User: The target is a transglutaminase family protein from Actinomycetota.

Target sequence: MTNHTPSPSTGTPGPPGDDGGPTAAHLAPTSFLDADHPLVAAWVDEVCAGLDDPRRRAVALFTDVRDRIRYDPWRVTDDPADYRASAVLAAGAAWCVPKAVLLAAGLRAVGIPARLGFADVRNHLTSAKLRERMASDVFVRHGFTELWLDEHWVRVTPTFNRELCERFGLEPLEFDGVHDALFHPYDRDGRRHMEYLRYHPSADDLPLEEVLADLRRHYGDRAFGGGEDPVFAP

Starting nanobody sequence: QVQLQESGGGLVQAGGSLRLSCAASGTLDDFFYVGWYRQAPGKERELVAGIEIIGFINYADSVKSRFTISRDNAKNTVYLQMNSLKPEDTAVYYCAAPETVDSEDLYWGQGTQVTVSS

Here is the predicted structure of the unmutated complex.
Amino acid sequence: MTNHTPSPSTGTPGPPGDDGGPTAAHLAPTSFLDADHPLVAAWVDEVCAGLDDPRRRAVALFTDVRDRIRYDPWRVTDDPADYRASAVLAAGAAWCVPKAVLLAAGLRAVGIPARLGFADVRNHLTSAKLRERMASDVFVRHGFTELWLDEHWVRVTPTFNRELCERFGLEPLEFDGVHDALFHPYDRDGRRHMEYLRYHPSADDLPLEEVLADLRRHYGDRAFGGGEDPVFAP
Amino acid sequence: QVQLQESGGGLVQAGGSLRLSCAASGTLDDFFYVGWYRQAPGKERELVAGIEIIGFINYADSVKSRFTISRDNAKNTVYLQMNSLKPEDTAVYYCAAPETVDSEDLYWGQGTQVTVSS
Repeated sequence: MTNHTPSPSTGTPGPPGDDGGPTAAHLAPTSFLDADHPLVAAWVDEVCAGLDDPRRRAVALFTDVRDRIRYDPWRVTDDPADYRASAVLAAGAAWCVPKAVLLAAGLRAVGIPARLGFADVRNHLTSAKLRERMASDVFVRHGFTELWLDEHWVRVTPTFNRELCERFGLEPLEFDGVHDALFHPYDRDGRRHMEYLRYHPSADDLPLEEVLADLRRHYGDRAFGGGEDPVFAP
Repeated sequence: QVQLQESGGGLVQAGGSLRLSCAASGTLDDFFYVGWYRQAPGKERELVAGIEIIGFINYADSVKSRFTISRDNAKNTVYLQMNSLKPEDTAVYYCAAPETVDSEDLYWGQGTQVTVSS
């Protein structure tokens, strides 16, 4: 018996519900999602200590990636080594795509099927005062994690850490283990929200060359700053 | 008390380039947003470009593709690279930042003159 209630938001297409349930690929380590790396194994053992329920493990891993890995949108590099989950964990700071990679690797390491999601997003400003100072902008290839719980794919965004949010009056995104945790709205007063303009196909491993090519196409050479030069990220 | 100091203005021929700098007395991580504004004689001050701590950047339509805003956290500086300059870009350029995401007050720098000769 299927109990499907239509979404109230009919103007924006939802994420594609492609190919149904997970395959073995969504549990397997890959070169970027190096779920079997000793650093990743030790990390998930620590975070999931005493947790044997998949939902609780997913929530704990989400929260730890969100807050342990400081969000730094100025760390968009073109070195593939920087994008391995183990490297992200060791670095302790990253932008949305590598943080999504780390979460996906951690989920696979504890037996939760996971993959990478990508979307183009627009930052909307609802206040006339804010629109005068900050125009809306589009970020291509915002990266997030999809995970399989309770017979459906759930989408989660571990991008903005709690300390950043508290410092600037943003609302930390919480994951309850059931519902999607996507940006909307992200500040406390509802003055701005992220609009998901379109979703790219989900990926079993990081399609780094495609992601960097799209960033280069949209932002030019200024997409790559490596901590010293200008970069763009969600 | 936050202080912002612009530098890099000057006289340049049309088609040329200048790079403006906005140095902060504290850390750039204290600002949710830093914007470049300009004011030509007899005109209102207008937004040129802005950069948020979370990575979003915006440009006025009149400068898109010619100007690039960036930040360098190690130097506590926000830059405005201005290429393909035109006489209508002549103005005093200011950087400004709010104290918080919700602040309606901006801290302003002293300004730096940019003059583009034809």

Advisor: All structures and binding changes discussed here are computational predictions, unconfirmed by experiment.

User: Numbering each chain sequentially, what does G55I in the binder's CDR2 do?

Advisor: This candidate is predicted to bind far more weakly than the start. G55 only grazes target P73, W74 and F232, and with isoleucine the binder cannot be placed reliably. There may be too little room for a bulky side chain, or the loop may need glycine's flexibility. The start remains the working design.

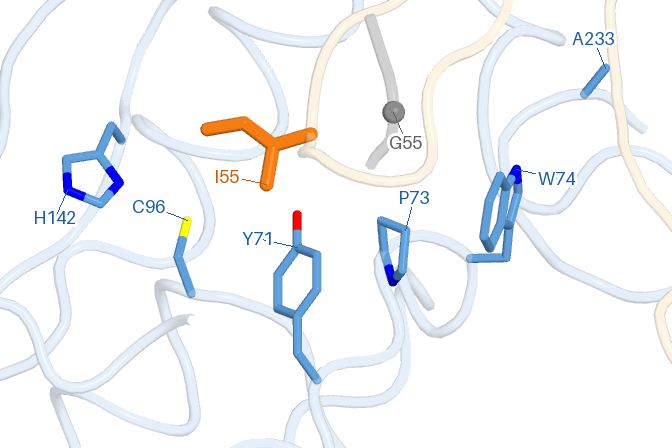
G55I near target Y71, P73 and W74, with the old side chain gray, the new one orange and target residues blue. Here and below, any dashes link polar atoms that lie close in one sampled model; the description keeps to bonds found in a majority of the models.

User: What about Y59K, further along CDR2?

Advisor: It is predicted to be severely damaging and is dropped. Y59 makes only faint contact with target R222, and the candidate has no dependable pose. Lysine might repel that arginine, but so slight a contact hardly explains the loss.

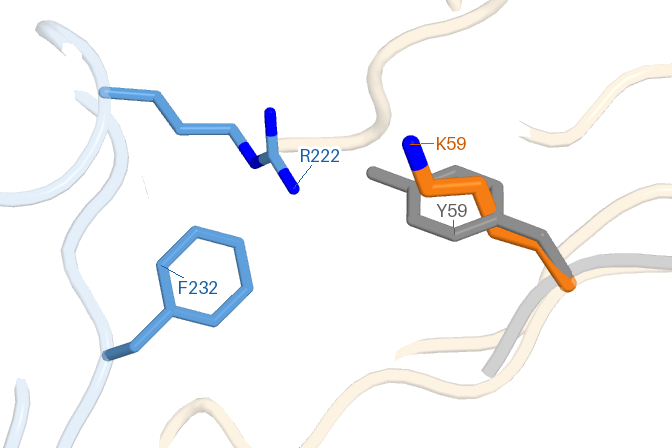
Y59K, overlaid on the earlier design's pose, with target R222 and F232.

User: How does F32I in CDR1 fare?

Advisor: Much weaker binding is predicted, so F32 stays. Its ring rests against target M134, F168, L170 and R192, whereas the isoleucine candidate finds no convincing placement. A smaller, branched side chain probably cannot cover this largely hydrophobic patch.

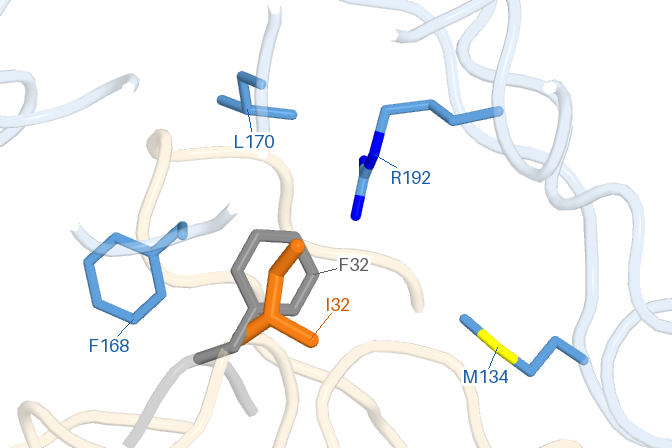
F32I among target M134, F168, L170 and R192.

User: And F56L in CDR2?

Advisor: This replacement is predicted to be very damaging and is not kept. F56 lies against target N123, D137, F139 and M194; with leucine, the pose is uncertain. Leucine is also hydrophobic, which suggests that the ring's size and flat shape matter.

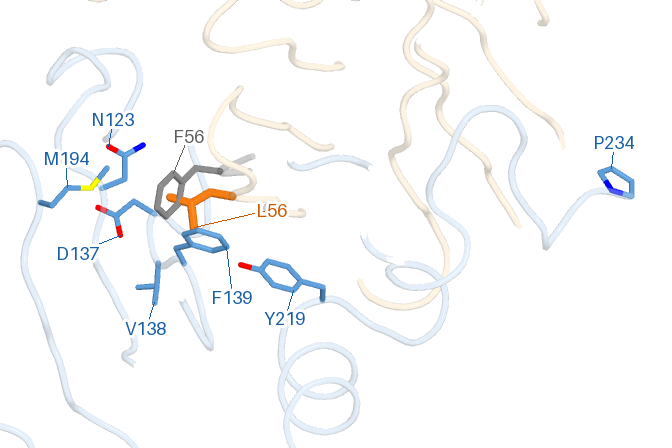
F56L with target N123, D137, F139 and M194.

User: What happens with P98S in CDR3?

Advisor: The candidate is predicted to bind more tightly and becomes the working design. P98 just brushes target R133, and serine has no lasting target contact. Elsewhere, binder V101 gains packing against target L170, while binder F32 loses target M134 and binder Y33 loses its hydrogen bond to the target's R133 backbone. Removing proline may let CDR3 settle differently, though the contacts alone do not explain the gain.

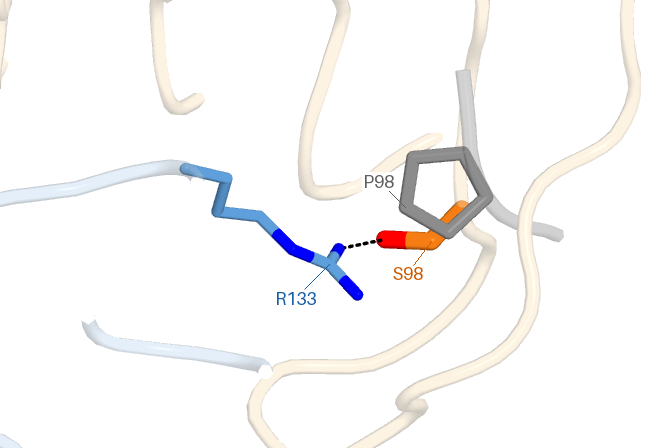
P98S beside target R133.

User: With S98 in place, what does F56I do in CDR2?

Advisor: It is predicted to bind more weakly than the working design, which keeps F56. The ring's contacts with target N123, F139 and M194 give way to isoleucine touching M134. The shorter, branched side chain apparently cannot fill the same space.

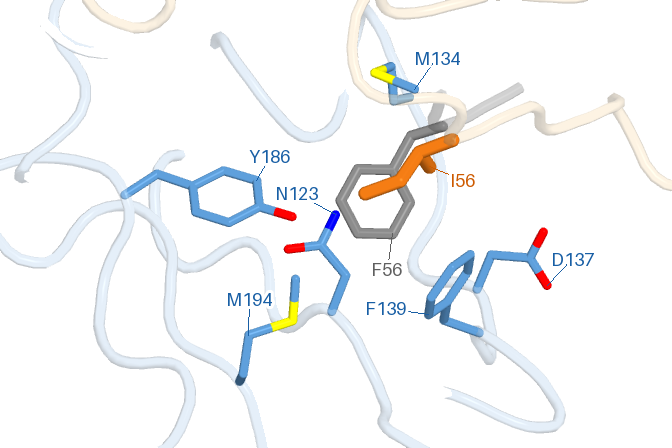
F56I with target N123, M134, F139 and M194.

User: How about L106F in CDR3?

Advisor: It is predicted to be tolerated, with binding about the same, and is not adopted. Leucine contacts target R133, while phenylalanine contacts L130 instead. Binder D102 gains a salt bridge to target R188, and binder Y33 loses target M134. These exchanges may simply cancel.

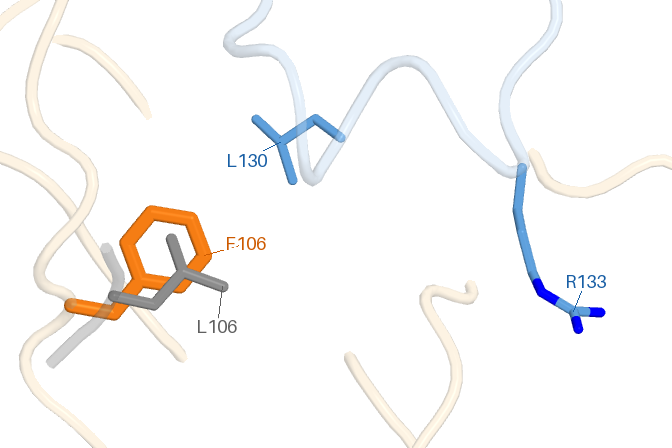
L106F near target L130 and R133.

User: What does V101N do in the same loop?

Advisor: Predicted binding is essentially unchanged, and V101 stays. Both residues make a backbone-to-backbone hydrogen bond with target F168 and touch L170. Asparagine trades packing against target G169 for a hydrogen bond to R192, amid mixed changes elsewhere. The shared backbone bond may matter more than the side chain.

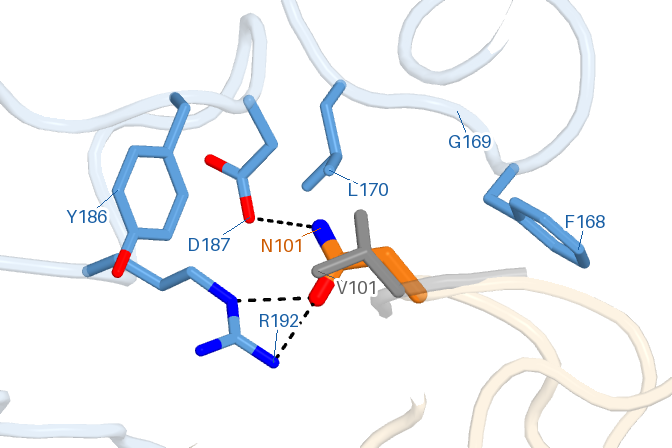
V101N with target F168, G169, L170 and R192.

User: And I53L in CDR2?

Advisor: The prediction is weaker binding, so isoleucine is retained. Either side chain meets target F168, but binder F32 loses target L170, while the binder's framework R19 picks up target E228. The altered branching may disturb neighboring hydrophobic packing.

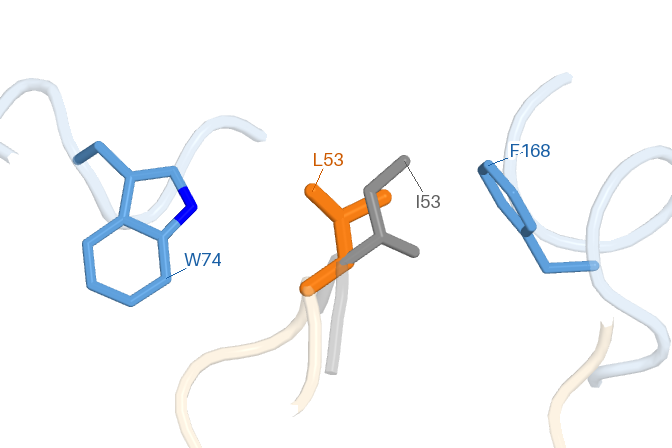
I53L beside target W74 and F168.

User: How does F56L behave now that the binder carries S98?

Advisor: Again it is predicted to be damaging and is set aside. Leucine preserves the contacts with target N123 and F139 but loses M194. Together with F56I, this suggests that the site needs the reach of the aromatic ring.

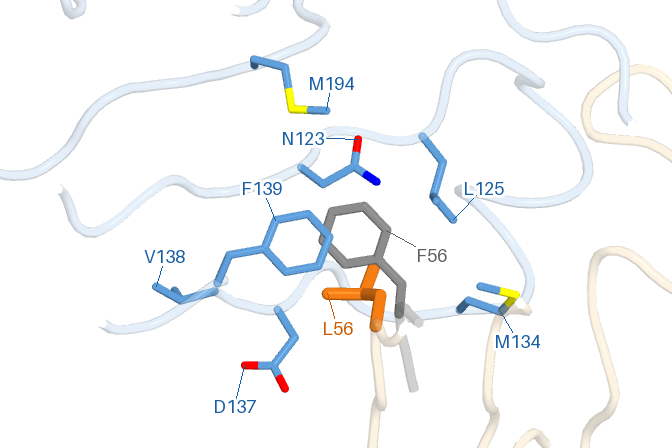
F56L among target N123, F139 and M194.

User: What about G55L, next door?

Advisor: This candidate is predicted to bind more weakly, and glycine stays. G55 skims target P73, W74, F139 and F232 through P234; leucine presses against F139 and P234, and the binder shifts. New contacts form, but binder Y33 and N58 lose target M134, and binder L47 loses target R133. As with isoleucine, added bulk seems to unsettle the fit.

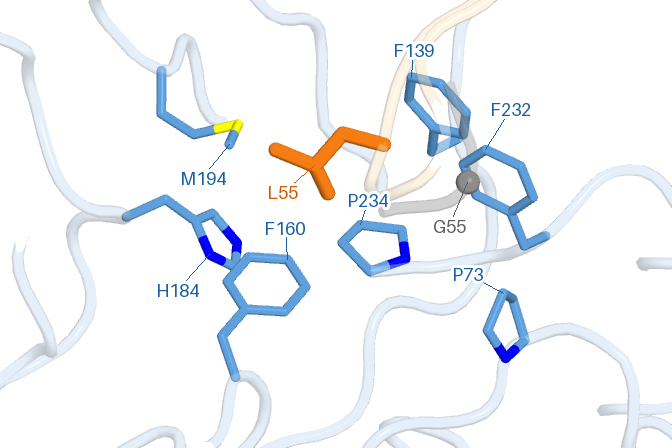
G55L near target P73, F139, F232 and P234.

User: What comes of N58Y in CDR2?

Advisor: It is predicted to be advantageous and joins P98S in the working design. Asparagine touches target M134 and A135. Tyrosine keeps both, extends to L125 and S136, and hydrogen-bonds to N123, so a broad ring with a polar tip appears to suit this mixed surface. The pose also adjusts: the backbones of binder I53 and I57 gain hydrogen bonds to target W74 and D137, respectively, although binder Y33 and L47 lose their contacts with target M134 and R133.

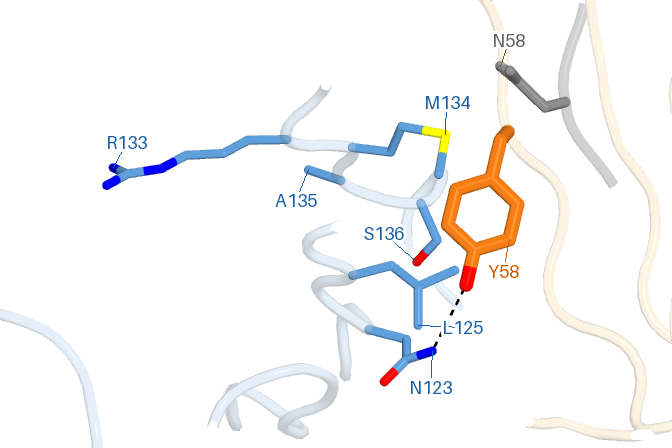
N58Y with target N123, L125, M134, A135 and S136.

User: And Y58I at that same position?

Advisor: Binding is predicted to weaken, so Y58 remains. Isoleucine contacts target T126 and M134, giving up tyrosine's hydrogen bond and wider coverage. The binder moves, and its E52 exchanges a salt bridge with target R192 for hydrogen bonds to N123 and T126. Hydrophobicity alone seems insufficient here.

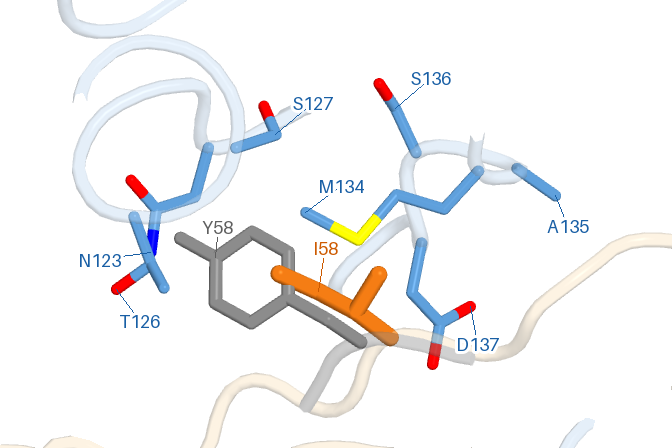
Y58I near target N123, T126 and M134.

User: What does E104Y in CDR3 do?

Advisor: The candidate is predicted to bind far more weakly and is discarded. E104 forms a salt bridge with target R191, and its backbone hydrogen-bonds to K129. Tyrosine does neither, scarcely reaching target S127, and binder D30 also loses its salt bridge to target R167. The negative charge probably anchors CDR3 against this basic surface.

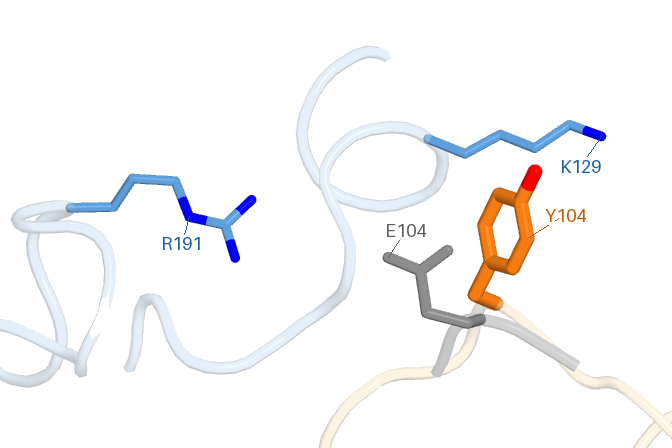
E104Y with target K129 and R191.

User: How about E99T, also in CDR3?

Advisor: This replacement is predicted to be neutral and is not carried forward. Glutamate and threonine both sit at the fringe of target R167 and F168. Unlike E104, E99 has no salt bridge to the target to lose, which may explain the tolerance.

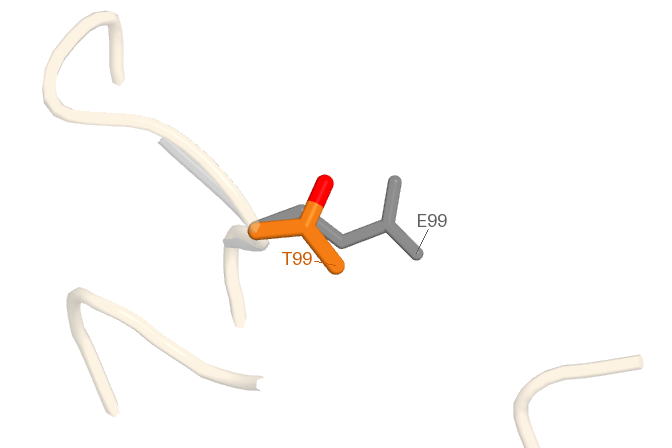
E99T, with no target residue near enough to be drawn.

User: Which design is best overall?

Advisor: The one carrying P98S/N58Y, which is predicted to bind far more tightly than the start and has a confidently modelled interface.

Its sequence: QVQLQESGGGLVQAGGSLRLSCAASGTLDDFFYVGWYRQAPGKERELVAGIEIIGFIYYADSVKSRFTISRDNAKNTVYLQMNSLKPEDTAVYYCAASETVDSEDLYWGQGTQVTVSS

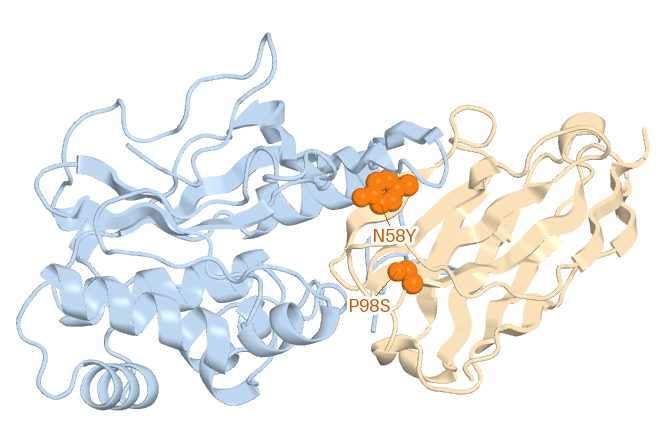
The whole final complex, with the target pale blue, the binder pale orange and the P98S/N58Y side chains as orange spheres.

User: What does this target want from a binder?

Advisor: The predictions favor aromatic side chains at the heart of the interface: binder F32 against target F168, L170 and R192; F56 against target N123, F139 and M194; and Y58 across target L125 and M134 through S136, with a hydrogen bond to N123. They also favor the binder's isoleucine at 53, glycine at 55, tyrosine over lysine at 59, and serine over proline at 98.

Around these, the models favor an acidic residue at binder 104 facing target R191. Binder D30 and E52 pair with target R167 and R192, and binder I54 nestles against target Y71, F160 and L164, though no replacement tests those positions. Binder positions 99, 101 and 106 accept the replacements tried without a predicted gain. The changes to avoid, by these predictions, are bulk at 55, leucine at 53, aliphatic substitutes for the rings at 32, 56 and 58, and loss of the charge at 104.